Engineer: The target is a 2Fe-2S ferredoxin-type domain-containing protein from saccharomyceta.

Target sequence: MHGHLHKPKPGEELHVTFITKDGGQQTFEVAEGDNILDIAQAHGLDMEGACGGSCACSTCHVIVDPDFYDEIPEPDDDENDMLDLAFGLTETSRLGCQVKMSKELDGIRVALPAMTRNLQLKDFN

Starting nanobody sequence: DVQLVESGGGLVQAGGSLRLSCAASGFTISNFEMYWGRQAPGKGREWVSGIYGSDGSTYYASSVKGRFTISRDNAKNTLYLQMNNLKPEDTALYYCATTVIRTDGVLQFQHYWGQGTQVTVSS

This is the structural model for those sequences.
Amino acid sequence: MHGHLHKPKPGEELHVTFITKDGGQQTFEVAEGDNILDIAQAHGLDMEGACGGSCACSTCHVIVDPDFYDEIPEPDDDENDMLDLAFGLTETSRLGCQVKMSKELDGIRVALPAMTRNLQLKDFN
Amino acid sequence: DVQLVESGGGLVQAGGSLRLSCAASGFTISNFEMYWGRQAPGKGREWVSGIYGSDGSTYYASSVKGRFTISRDNAKNTLYLQMNNLKPEDTALYYCATTVIRTDGVLQFQHYWGQGTQVTVSS
Repeated sequence: MHGHLHKPKPGEELHVTFITKDGGQQTFEVAEGDNILDIAQAHGLDMEGACGGSCACSTCHVIVDPDFYDEIPEPDDDENDMLDLAFGLTETSRLGCQVKMSKELDGIRVALPAMTRNLQLKDFN
Repeated sequence: DVQLVESGGGLVQAGGSLRLSCAASGFTISNFEMYWGRQAPGKGREWVSGIYGSDGSTYYASSVKGRFTISRDNAKNTLYLQMNNLKPEDTALYYCATTVIRTDGVLQFQHYWGQGTQVTVSS
């Protein structure tokens, strides 16, 4: 079972704000270790995770506020390969399933792209 | 033009209180997610508190929860941060801000923040 959210301990809540394509913003209290894809899906946000967070597709693409980007562990080669397929790639793009909440990321803002392409590794066979 | 001007900082003893103000012009703060951040010398910027959504829900970093209170006065277009039980660790340049996404092709973050107001808490 992937995509399991944890309940934050009282006094240890972390915060993430999602900015949608229409300019709306929604902020959630989350637990350390929860990833952005699981958080978005649990709250009904318009984010696909076509591969279930396995880093085999680009549908969980998010754009990270540059103020927080460098605090996220650098993407590995698998993530970079899938990011190259994302529509609207930016210098601070990440796959939401690969961004886990930590104390350094408290208050992080991420933007949901206006359009995503669902390209999976199987589409290149 | 968008402008944010912070005030109310100063030198205060540990355990003391300060109230910061952020006067906004060029936009209506109730239409945007507003937040306070701080930056201590030699450290990166830290999100402190936000007032979000049309309902004005408030959120706080764990390090300040229970001690700080964010609020806004929409008629004055002003954001506030009431800081109680201040600690030396709260010493920082405090700034108010909003961040939006521009969608003219590639998504780009656009930050608006003021120059900040210094808060110094002596032990």

Analyst: All structures and binding changes here are computed predictions, not measurements.

Engineer: With each chain numbered sequentially, the first candidate is Y59A/L107W. In the binder, Y59 of CDR2 lies against target H15, T27 and E29, and L107 of CDR3 against target I63 and P113. How does it fare?

Analyst: It underperforms the starting design in silico, and no reliable binding pose emerges. Alanine may give up packing, or tryptophan may be too bulky, but the pair doesn't separate those effects.

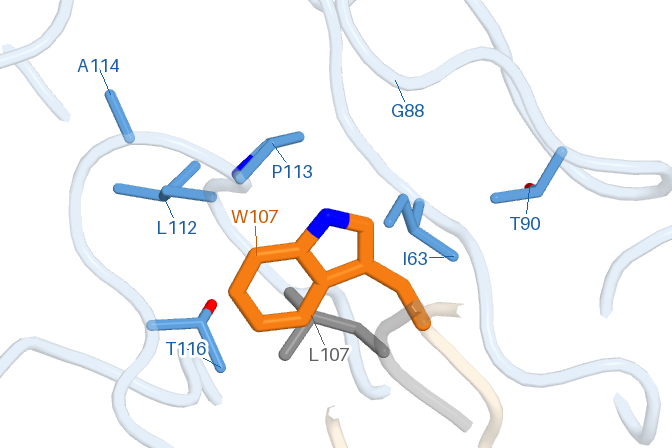
Binder L107W, with the old side chain gray, the new one orange, and target residues including I63, T90 and P113 blue. Dashes in these pictures mark polar contacts in a single prediction; the text counts only contacts that most of the models share.

Engineer: What about Y35Q/Y59N? Besides Y59, this replaces CDR1's Y35, which rests against target R109 and hydrogen-bonds to it.

Analyst: Predicted affinity falls. The new contacts are uncertain. Both amides can form hydrogen bonds, but perhaps they cannot replace a ring's broad packing surface.

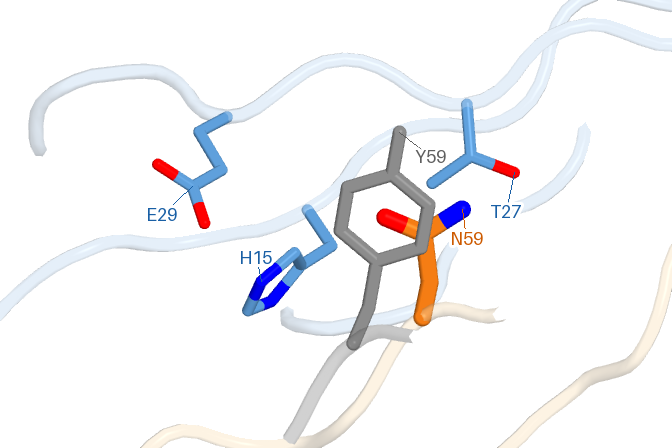
Binder Y59N with target H15, T27 and E29.

Engineer: And E33Y in CDR1, where the glutamate touches target Q25?

Analyst: It ranks worse than the start. A negative charge gives way to a larger, neutral ring, but without a dependable pose the contacts offer no explanation.

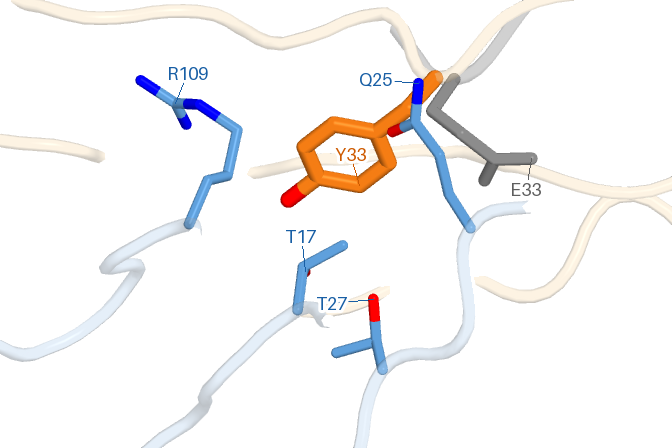
Binder E33Y with target T17, Q25, T27 and R109.

Engineer: What does Y59S do alone, replacing the ring that meets target H15, T27 and E29?

Analyst: It is expected to hurt, so the starting design stays. Serine can't be placed with confidence, but it is probably too short to span those residues. Lost ring packing would also fit the candidates with alanine and asparagine here.

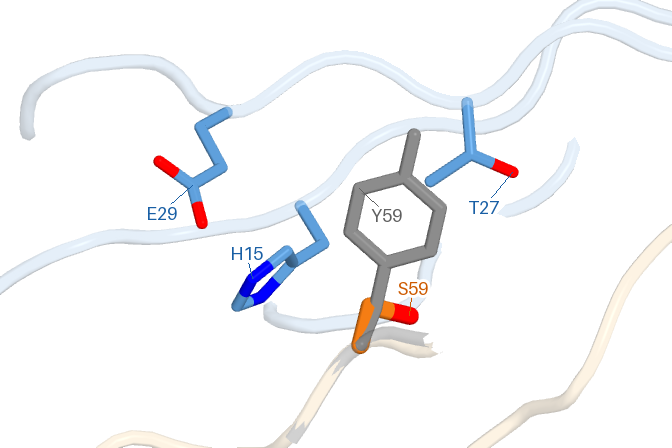
Binder Y59S with target H15, T27 and E29.

Engineer: In CDR3, I101 sits against target I19 and A111. What happens with I101F?

Analyst: Predicted affinity rises, making this the best design so far. Phenylalanine keeps both contacts and reaches target I63, while binder F109 picks up target I19. The ring seems to cover these hydrophobic strand residues more fully.

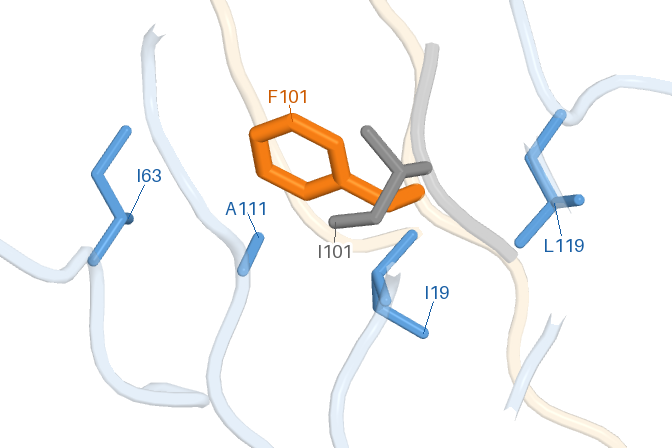
Binder I101F with target I19, I63, A111 and L119.

Engineer: Building on that, how about F101W/D104E? Binder F101 touches target I19, I63 and A111, while D104, also in CDR3, has no lasting target contact.

Analyst: That candidate ranks far worse and yields no trustworthy pose. Tryptophan may overfill the space that phenylalanine fits, though the longer acid at 104 could contribute.

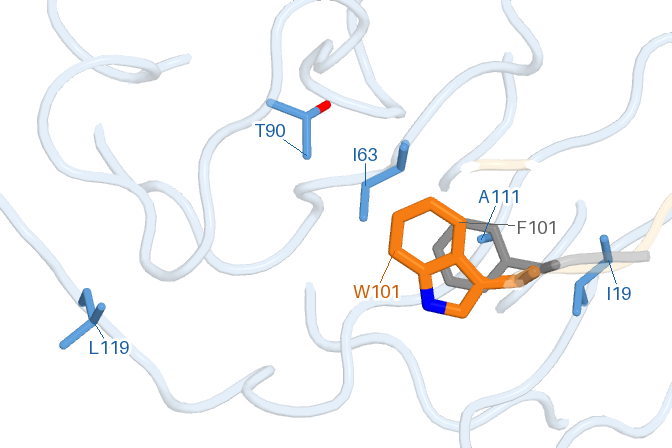
Binder F101W with target residues including I19, I63 and A111.

Engineer: Take F32Y/F101I. It adds a hydroxyl to CDR1's F32, which has no regular target partner, and restores isoleucine where F101 meets target I19, I63 and A111.

Analyst: It underperforms the best design so far in silico, and its geometry is uncertain. Going back to isoleucine plausibly surrenders the extra packing, but this pair alone can't tell us what F32Y does.

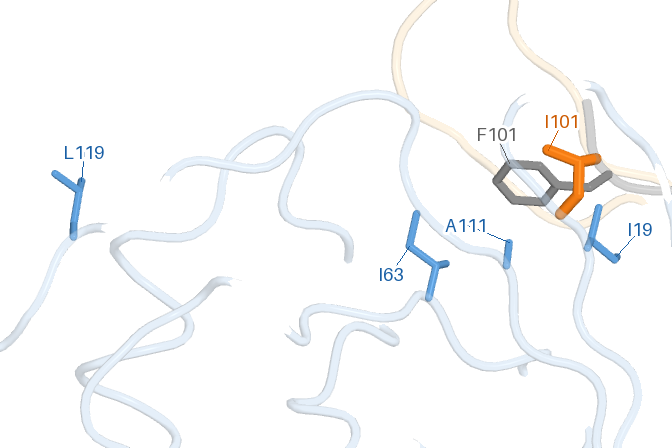
Binder F101I with target I19, I63, A111 and L119.

Engineer: Then what about F32Y by itself, keeping F101?

Analyst: It is predicted to destabilize the complex, so F32 stays. With no steady contact before and no reliable pose after, the contacts don't explain why. The hydroxyl might disturb the binder's own loop packing.

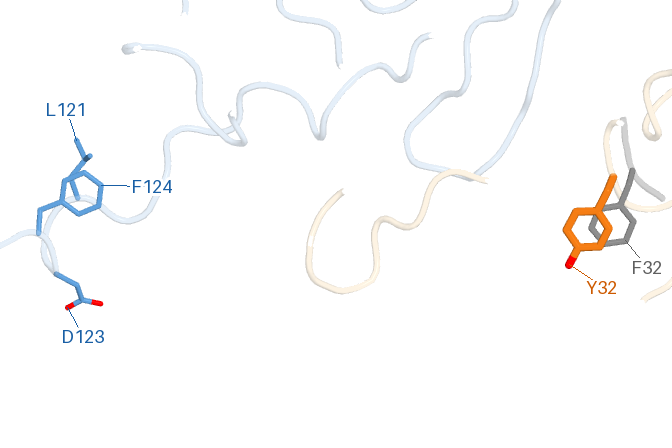
Binder F32Y with target L121, D123 and F124.

Engineer: How does F109L/Y112F in CDR3 compare? Binder F109 nestles among target I19, I63, V64, D65, P66, R109, V110 and A111, whereas binder Y112 makes no consistent contact.

Analyst: Predicted affinity falls sharply, and no convincing pose is found. Leucine is hydrophobic but smaller and not flat, so it may fill that site poorly. An effect of Y112F can't be excluded.

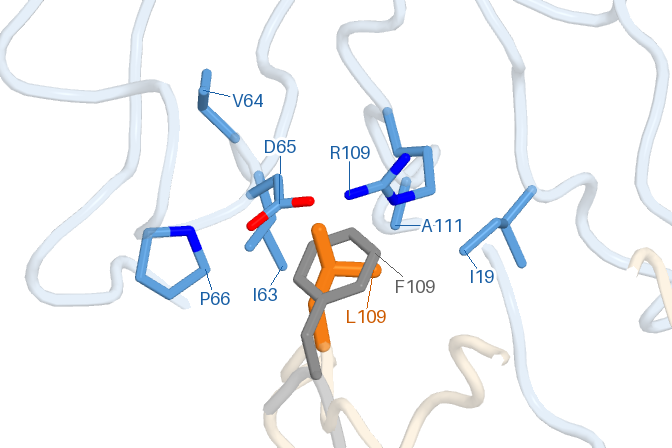
Binder F109L with target residues including I19, I63, P66 and A111.

Engineer: Consider E33Y/T103Y. Binder E33 touches target Q25, and T103 in CDR3 has no steady partner on the target.

Analyst: This pair outperforms the best design so far in silico and is carried forward with F101. Binder Y103 hydrogen-bonds to the backbone of target I19, K21 and L112, and lies against target T20, K21, L112, P113 and A114. Binder Y33 still touches target Q25, binder Y52 shifts from target T27 to Q25, and binder L107 leaves target I63. Since E33Y alone ranks worse in the starting design, Y103 is the likelier source of the gain, though T103Y isn't isolated.

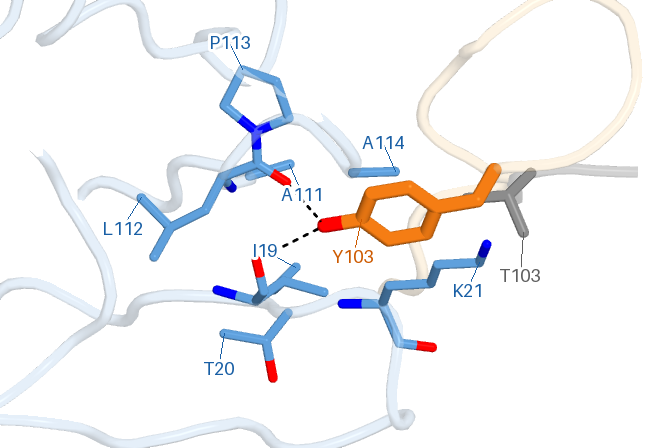
Binder T103Y with target residues including I19, K21, L112 and P113.

Engineer: What if Y103M replaces that tyrosine, which bridges the target stretches I19 to K21 and L112 to A114?

Analyst: It is expected to hurt badly. Where methionine would sit is unclear, but it lacks both the flat ring and the hydroxyl, suggesting that hydrophobic bulk alone isn't enough.

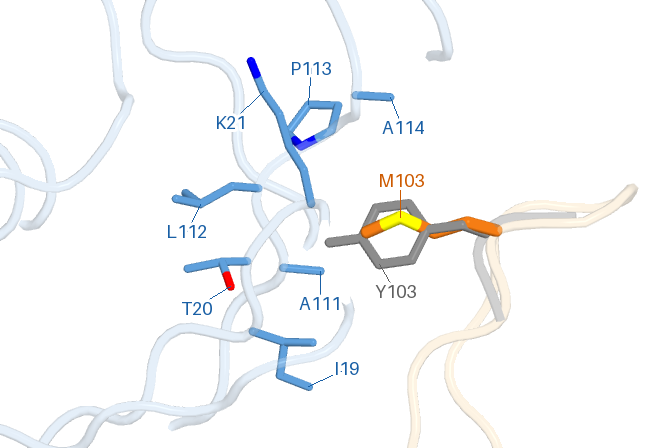
Binder Y103M with target residues including I19, K21, L112 and P113.

Engineer: And Y35W/F109V? Binder Y35 packs and hydrogen-bonds with target R109, while binder F109 occupies the site around target I63, P66 and A111.

Analyst: It is predicted to destabilize the complex greatly, with no credible pose. Valine probably leaves space unfilled, as leucine may, and tryptophan could crowd the target arginine. Either or both could be responsible.

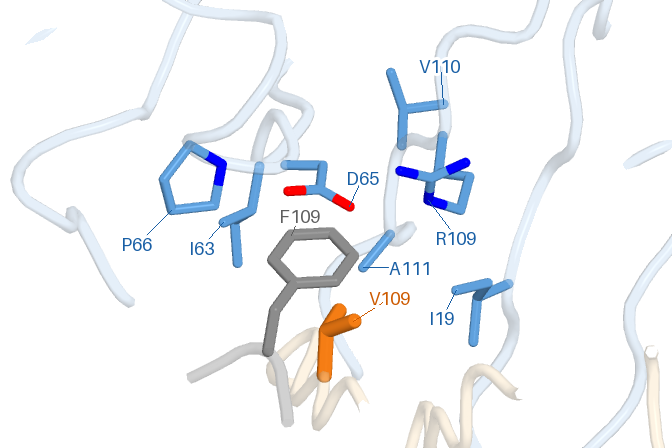
Binder F109V laid onto the earlier design's pose, with target residues including I63, P66, R109 and A111.

Engineer: What does Y103E do, putting an acid where the tyrosine bonds to the backbone of target I19, K21 and L112?

Analyst: Predicted affinity falls steeply, so Y103 stays. Glutamate only grazes target L112, P113 and A114, and the hydrogen bonds disappear, although binder L107 regains target I63. A carboxylate can't donate hydrogen bonds and is costly to bury. As with methionine, losing both ring and hydroxyl is the likely problem.

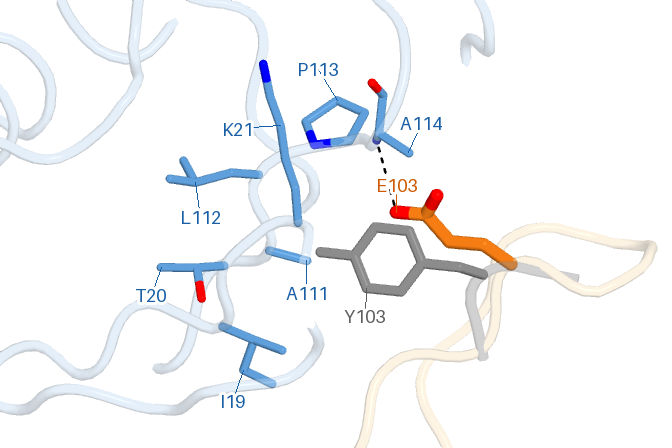
Binder Y103E with target residues including K21, L112, P113 and A114.

Engineer: Back in CDR1, Y33 leans on target Q25. How about Y33T?

Analyst: It ranks worse. Threonine still touches target Q25 and even adds hydrogen bonds to it, including through backbone, while binder framework residue W47 loses target D106. These contacts don't clearly explain the result, but extra hydrogen bonds evidently don't guarantee a better rank.

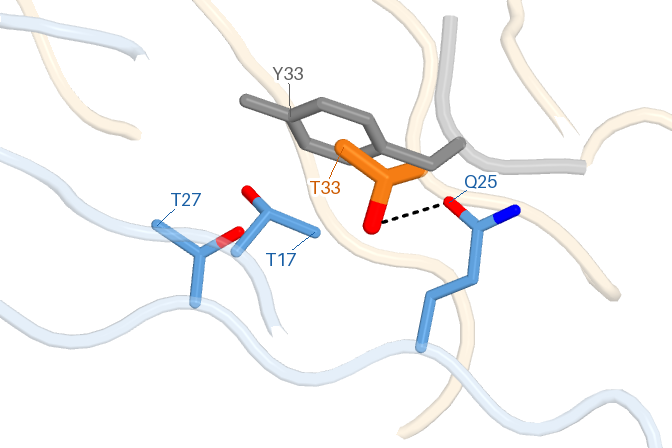
Binder Y33T with target T17, Q25 and T27.

Engineer: What about T99I/F101R in CDR3? Binder T99 has a backbone hydrogen bond with target Q25 and touches target R109, and binder F101 covers target I19, I63 and A111.

Analyst: It underperforms by a wide margin in silico, and the new contacts can't be assigned. Charged arginine probably suits that hydrophobic patch poorly, though isoleucine at 99 may also interfere.

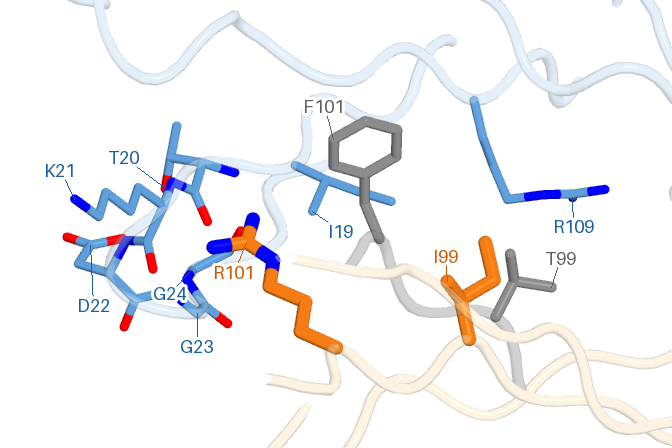
Binder T99I/F101R laid onto the earlier design's pose, with target residues including I19, K21, G24 and R109.

Engineer: How does Y35F/Y52G fare? Binder Y35 packs and hydrogen-bonds with target R109. In CDR2, Y52 now rests on target Q25 and bonds to its backbone.

Analyst: It is predicted to stabilize the complex, and both substitutions are kept. Binder F35 stays against target R109 without the hydrogen bond, and G52 has no persistent contact. Binder Y33 gains packing with target T17 and a backbone hydrogen bond with target Q25, while binder F109 loses target R109. Removing the ring at 52 may let Y33 settle closer, but neither substitution can be credited separately.

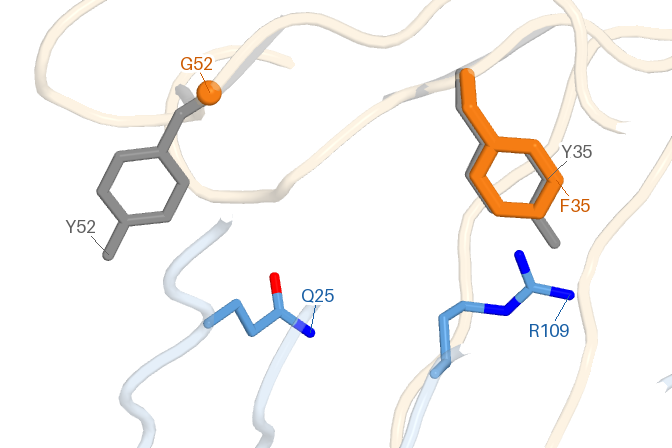
Binder Y35F/Y52G with target Q25 and R109.

Engineer: Which design is best overall?

Analyst: The one carrying E33Y/Y35F/Y52G/I101F/T103Y. It ranks far better than the start, and its interface is predicted with moderate confidence.

Its sequence: DVQLVESGGGLVQAGGSLRLSCAASGFTISNFYMFWGRQAPGKGREWVSGIGGSDGSTYYASSVKGRFTISRDNAKNTLYLQMNNLKPEDTALYYCATTVFRYDGVLQFQHYWGQGTQVTVSS

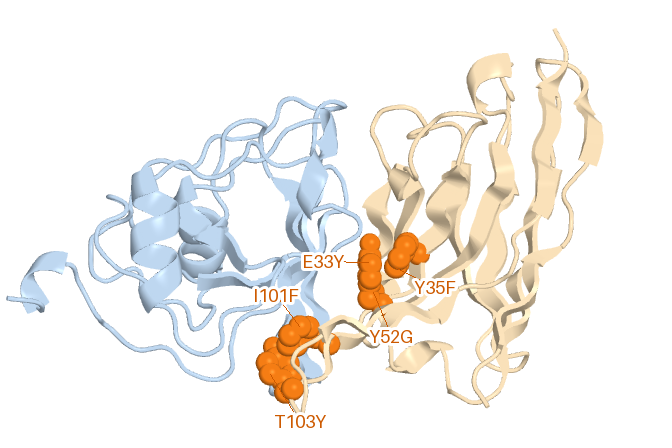
The whole final complex, with the target pale blue, the binder pale orange, and side chains that differ from the start as orange spheres.

Engineer: So what does this target want from a binder?

Analyst: The predictions favor an aromatic CDR3. Phenylalanine at 101 covers target I63 and A111, phenylalanine at 109 fills the site around target I19, I63 and P66, and tyrosine at 103 combines ring packing with hydrogen bonds to the target backbone.

They also favor binder Y59 across target H15, T27 and E29. Binder Y33, F35 and G52 are supported only in combination with other substitutions. Around this core, binder R45 and K65 form modelled salt bridges with target D67 and E13 respectively, binder H111 hydrogen-bonds to target D65, and binder W47 meets target H15, D106 and G107, though no candidate varies these positions.

The predictions disfavor small side chains at binder position 59, methionine or glutamate at 103, threonine in place of Y33, and tyrosine at 32. On the weaker evidence of paired substitutions, they also argue against shrinking binder F109 or putting tryptophan or arginine at 101.